# Designing a minibinder against bleomycin resistance protein

The target was a bacterial bleomycin resistance protein.

Target sequence: MVDRHTFDGPVSGDKPTQLNQSGRNAAAGNGASPQGGFNALVPELDVSDIAASLRFWCDLLGFHIVYDRPAAGFAFLQREGAQVMLCQVNGEWVTGPLERPYGRGINFQIECSDVTVITEALNAAAWPLFRPVKESWYRIGEAESGAREFLVQDPDGYLVRFSQSIGTREVS

Starting binder sequence: SEEDASPTERYLRAIARAAARRARDASPEERREMIKKVSYYMVGTPDLDNPEVKRFVELLEEELAK

A model of the two together, with the target as the first chain:
């Protein structure tokens, strides 16, 4: 392919250019769209080893691949309303040296319907939590909103906070 | 020391600190199995030869000694 039109195009090496027109062609080839449409904000995470990240994010965190471009080291993931992209580090769009933990200064709050499903998978894998499950209540006007939350780092150190809403209660 | 630790060292220490909560009451066999599982998700193999896994184990032992 010559060069199919993509944001940066295939300027380096002899990578197959399908990712190129393919911005268009790969999407057409997959045909997949995330349930509920694409979010307005979808983070794309550089990862050191996408196979390891996919095992972690899919097997343990319960994400599924909506579509991927394996030759490009790319996958678009969804879990309920949460959407993230994973991209194998390849030197492109890197704004500085990448050293673990990746994502320093950021955490991803991800709503989920049941933290127990995720913590049971992590526990079975003996993967440690950054913070154990905790029930917290936050003031919102005259009431409190409750959440059951935990934090976990992925294999590159990205910090994820899963939050399950447990309703509201009257502050009295 | 922790003050001079590289970014990777700080990551491995964070994982080790979190793992110590589970490991404190674990038998030696349970601890070894925990480490193999963590290794599988950290670096893709339960084999403990990987340098990062070895460093994780050293940091875990430091945390358990506190």
């Amino acid at each position: 392919m010559v060069d199919r039109h993509t944001f940066d195009g295939p300027v380096s090496g002899d990578k197959p250019t399908q990712l190129n027109q393919s911005g268009r062609n790969a999407a057409a080839g997959n045909g997949a769209s995330p349930q509920g449409g694409f979010n307005a904000l979808v983070p794309e995470l550089d990862v050191s080893d996408i196979a390891a990240s996919l095992r972690f994010w899919c097997d343990l965190l319960g994400f599924h691949i909506v579509y991927d471009r394996p030759a490009a080291g790319f996958a678009f993931l969804q879990r309920e309303g949460a959407q993230v992209m994973l991209c194998q580090v390849n030197g492109e769009w890197v704004t500085g040296p990448l050293e673990r933990p990746y994502g320093r200064g950021i955490n991803f709050q991800i709503e989920c319907s049941d933290v127990t499903v995720i913590t049971e998978a992590l526990n079975a894998a003996a993967w440690p939590l950054f913070r154990p499950v905790k029930e917290s209540w936050y003031r919102i006007g005259e009431a409190e909103s409750g959440a059951r939350e935990f934090l976990v780092q992925d294999p590159d150190g990205y910090l994820v906070r899963f939050s399950q809403s447990i309703g509201t209660r009257e502050v009295s | 020391s922790e003050e001079d630790a590289s970014p990777t060292e700080r990551y491995l220490r964070a994982i080790a600190r979190a793992a110590a909560r589970r490991a404190r009451d674990a038998s030696p066999e349970e601890r070894r199995e925990m480490i193999k599982k963590v290794s599988y998700y950290m670096v893709g193999t339960p084999d403990l030869d990987n340098p990062e896994v070895k460093r994780f184990v050293e940091l875990l032992e430091e945390e358990l000694a506190k």

All structures and binding effects described here were predicted by computer, not measured in a laboratory.

1. Arg21Gly, in the binder's first helix, left predicted binding about the same. Arginine had hydrogen-bonded to the backbone of target Leu129, while glycine made no lasting contact, suggesting that the bond was dispensable. The starting design remained the template, the design on which the next candidate was built.

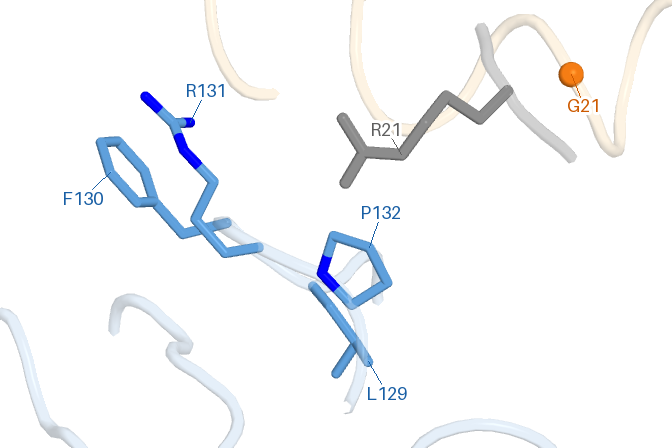
Arg21Gly near target Leu129, with the old side chain in gray, the new one in orange and target residues in blue. Each close-up shows one of several predicted models, with close polar atoms joined by dashes; the description keeps to bonds found in a majority of the models.

2. Met42His, in the second helix, was predicted to diminish binding sharply. Methionine had rested against target Trp127, and the candidate could not be placed reliably. A flexible, nonpolar side chain probably suited that aromatic surface better than a polar ring.

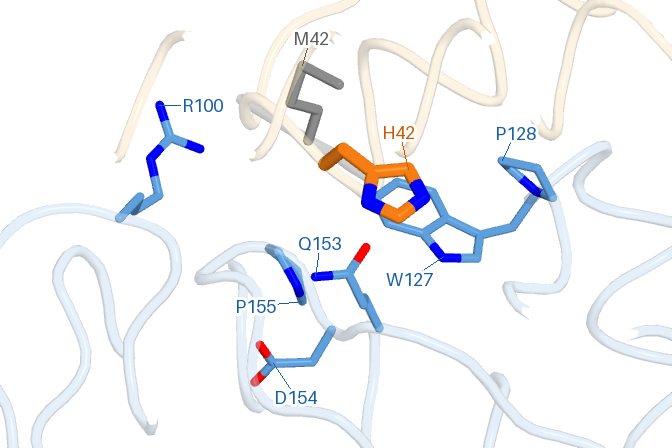
Met42His, overlaid on the template's pose, near target Trp127 and Pro128.

3. Pro7Val, early in the first helix, ranked lower. Proline had touched target Glu99, but the model with valine was too uncertain to show what went missing. Proline stayed in the template.

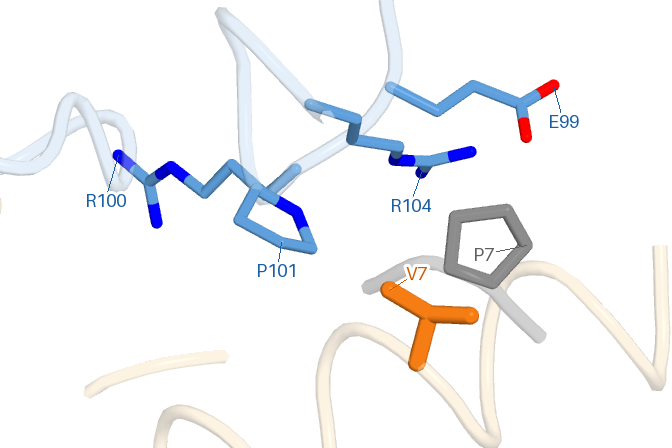
Pro7Val beside target Glu99 and Arg104.

4. Tyr40Phe, in the second helix, made little difference to expected binding. Both rings lay against target Arg55, so the hydroxyl appeared unnecessary. With nothing gained, the template kept tyrosine.

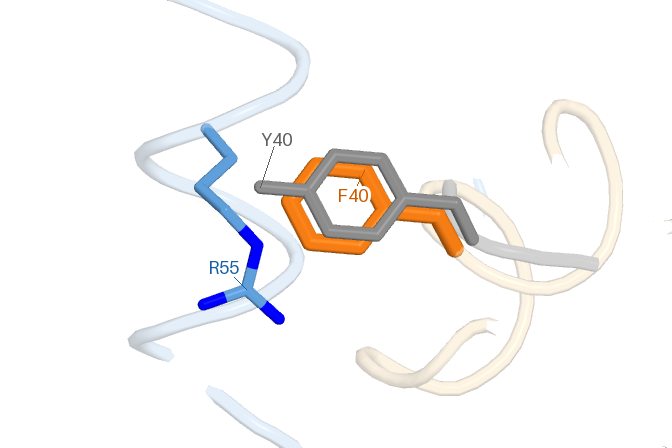
Tyr40Phe next to target Arg55.

5. Arg21Trp was expected to hurt binding. No dependable pose emerged, but losing the hydrogen bond to target Leu129 was an unlikely cause, since glycine had shed it harmlessly. The bulky indole may have been hard to accommodate.

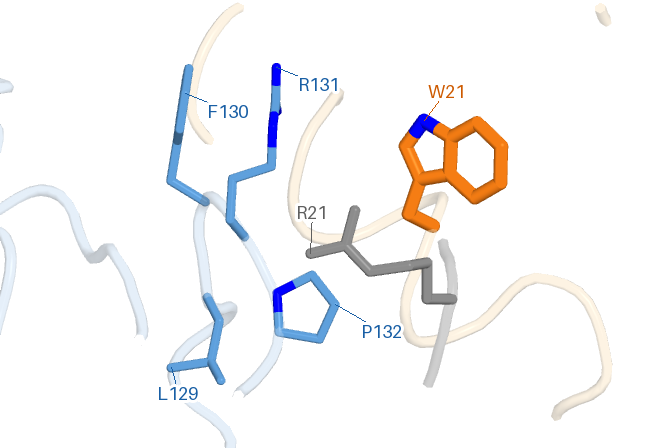
Arg21Trp alongside target residues Leu129 to Pro132.

6. Tyr11Gln and Arg21Glu, both in the first helix, together ranked far lower. Tyr11 had nestled against target Arg100, Pro101, Asp156 and Gly157 and hydrogen-bonded to the backbone of Asp154 and Pro155. Removing its ring was plausibly costly. However, the candidate's placement was uncertain, and the charge reversal near target Leu129 could also have contributed.

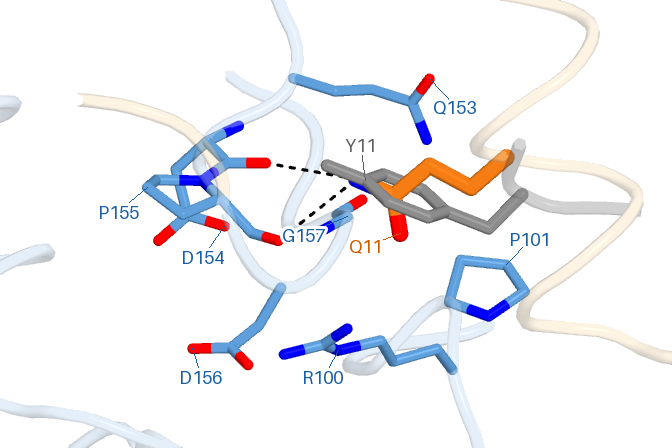
Tyr11Gln among target Arg100, Pro101 and residues Gln153 to Gly157.

7. With Arg22Thr, in the first helix, the candidate ranked about level with the template and was not adopted. Arginine had hydrogen-bonded to target Asn123 and leaned on Ala126. Threonine had no consistent partner, so those interactions seemed to add little.

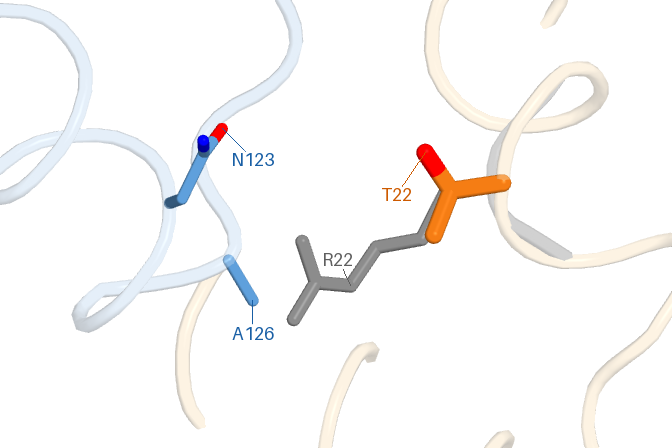
Arg22Thr near target Asn123 and Ala126.

8. The Lys37Tyr candidate was predicted to bind much more weakly. From the second helix, lysine had hydrogen-bonded to the backbone of target Ala124 and lain along Ala125 and Ala126. Tyrosine's position could not be established. A slender, positive side chain may fit better here, at the end of a target helix, where backbone carbonyls tend to be exposed.

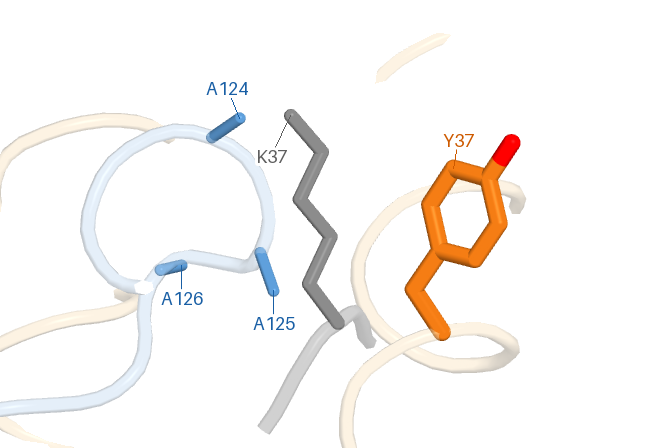
Lys37Tyr beside target Ala124, Ala125 and Ala126.

9. Tyr40Glu was predicted to diminish binding. Although glutamate could in principle pair with target Arg55, no well-defined complex resulted. Given that phenylalanine had been tolerated, the arginine seemed to favor a flat ring over an opposite charge.

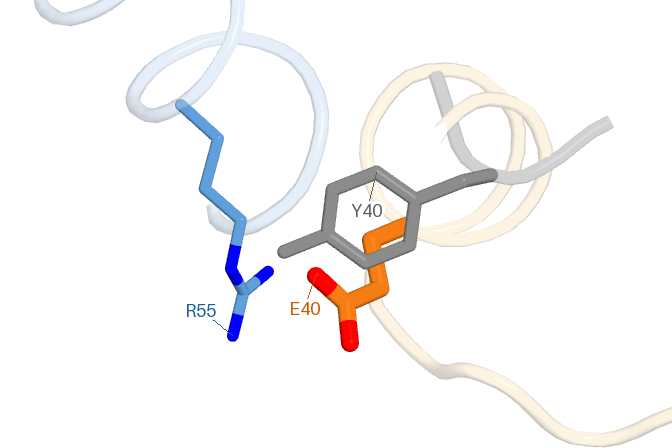
Tyr40Glu next to target Arg55.

10. Arg22Leu ranked lower than the template. Leucine's side chain could not reproduce the hydrogen bonds to target Asn123, but threonine had lost them without penalty. With no trustworthy pose, the contacts left the difference unexplained.

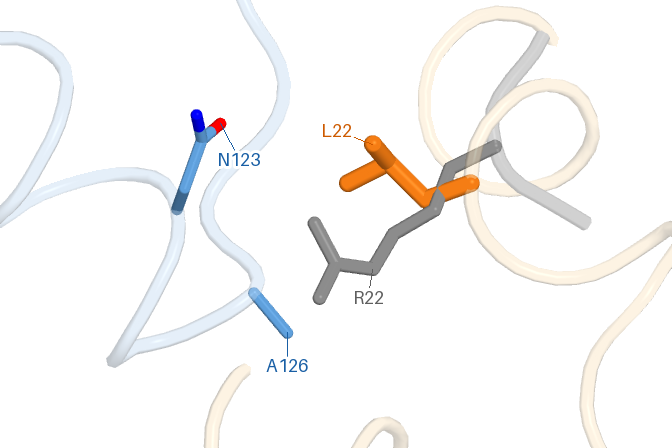
Arg22Leu with target Asn123 and Ala126.

11. Ala19Phe, in the first helix, was predicted to boost binding, and this candidate became the template. Like alanine, phenylalanine touched target Pro128, but its ring probably covered more of the proline's nonpolar surface. Hydrogen bonds to the target backbone shifted too: binder Val38 gained one to Ala125, binder Tyr11 exchanged Pro155 for Gly157, and binder Arg21 let go of Leu129.

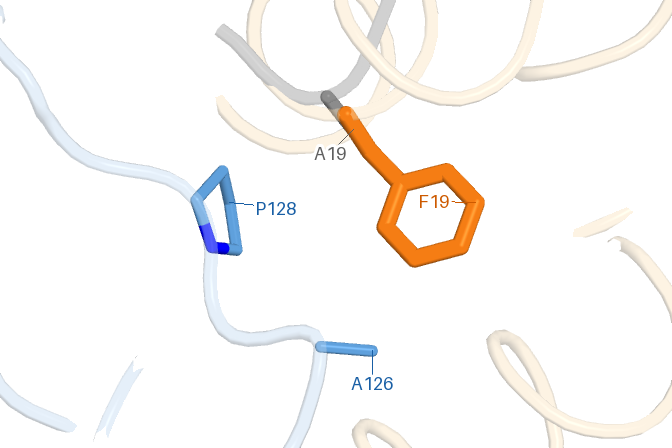
Ala19Phe near target Ala126 and Pro128.

12. Pro7Asp and Val38Leu together were expected to help, and both entered the template. Asp7 formed a salt bridge with target Arg104 and used its backbone to hydrogen-bond to Glu99, perhaps offsetting the repulsion from that glutamate. In the second helix, Leu38 kept valine's contact with target Trp127 but lost those with Ala125 and Ala126. The benefit could have come from either replacement or both.

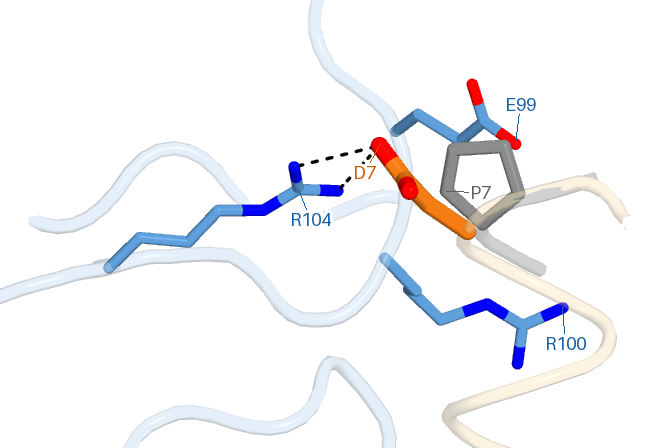
Pro7Asp beside target Glu99, Arg100 and Arg104.

13. Combining Asp7Gln with Glu52Asp was predicted to weaken binding greatly. Gln7 hydrogen-bonded to target Glu99 but lacked the salt bridge to Arg104, and binder Asp4 now sat near the similarly charged Glu99. In the third helix, the shorter Asp52 preserved the salt bridge to target Arg100. These contacts pointed toward position 7, although neither replacement was tested alone.

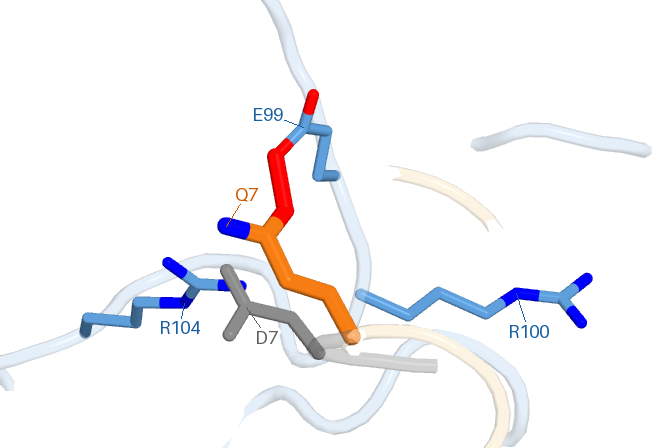
Asp7Gln with target Glu99, Arg100 and Arg104.

14. Leu38Ser was expected to hurt. The small, polar serine lost contact with target Trp127, while its backbone regained the hydrogen bond to Ala125. Nonpolar packing against the tryptophan apparently mattered more than that bond, and leucine stayed.

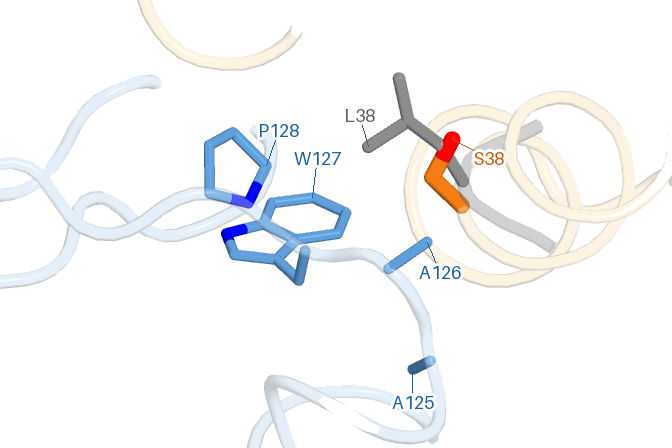
Leu38Ser near target Ala125 and Trp127.

15. A candidate carrying Tyr41Gln and Glu52Tyr ranked far lower. From the second helix, Tyr41 had spanned target Arg55, Asp59, Leu60, Ala125 and Trp127, while binder Glu52 had paired with target Arg100. Losing the broad ring, the charge or both could account for the drop, and the modelled complex was too uncertain to distinguish them.

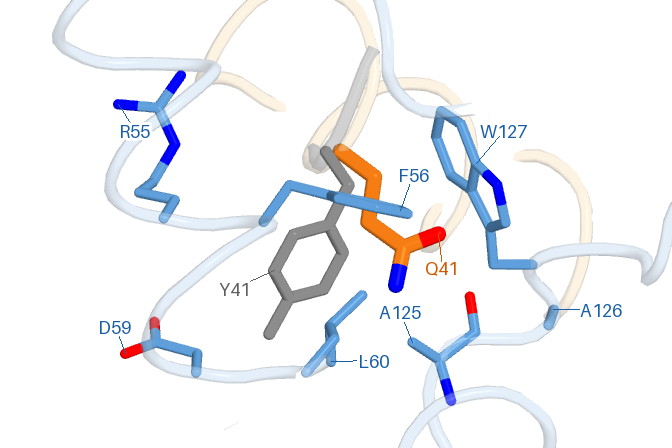
Tyr41Gln, overlaid on the template's pose, among target Arg55, Asp59, Leu60, Ala125 and Trp127.

16. With Tyr11Phe, the binder was predicted to bind more tightly, and the replacement was kept. Phenylalanine gave up the hydrogen bond to the backbone of target Asp154, stayed against Arg100, Pro101 and Gly157, and added contact with Asp156. Binder Thr8 also gained a hydrogen bond to target Glu99. Removing the hydroxyl may have let the ring settle more snugly.

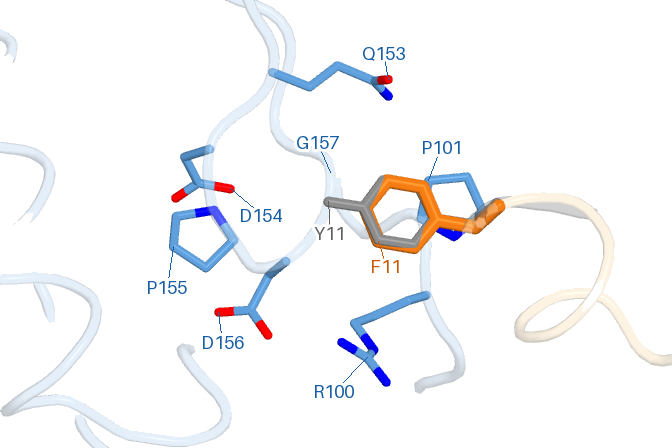
Tyr11Phe among target Arg100, Pro101, Asp154, Asp156 and Gly157.

That candidate was the best overall. It carried Pro7Asp, Tyr11Phe, Ala19Phe and Val38Leu, ranked far higher than the starting design and had a confidently predicted interface.

Final binder sequence: SEEDASDTERFLRAIARAFARRARDASPEERREMIKKLSYYMVGTPDLDNPEVKRFVELLEEELAK

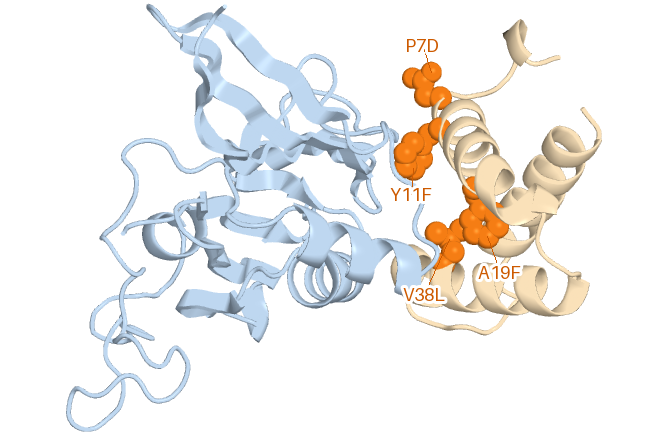
The final complex, with the target in pale blue, the binder in pale orange and side chains that differ from the start as orange spheres.

For this target, the predictions favored aromatic and other nonpolar side chains along the binder's first two helices. Phenylalanine suited position 11, against target Arg100, Pro101, Asp156 and Gly157, and position 19, where it joined binder Ile15 and Ala18 around target Pro128. Binder Leu38 and Tyr41 covered target Trp127, and either tyrosine or phenylalanine served at position 40, beside target Arg55. Methionine was preferable to histidine at position 42, although it was not among the final contacts.

Around this core, the predictions favored lysine at position 37, aspartate at 7 facing target Arg104, and glutamate at 52 facing target Arg100, though the evidence for both acids came from paired replacements. The binder's arginines at 21 and 22 appeared dispensable, yet tryptophan at 21 and leucine at 22 were disfavored. The predictions also argued against valine at 7, tyrosine at 37, serine at 38 and glutamate at 40 and, less directly, against trading the rings at 11 and 41 for glutamine.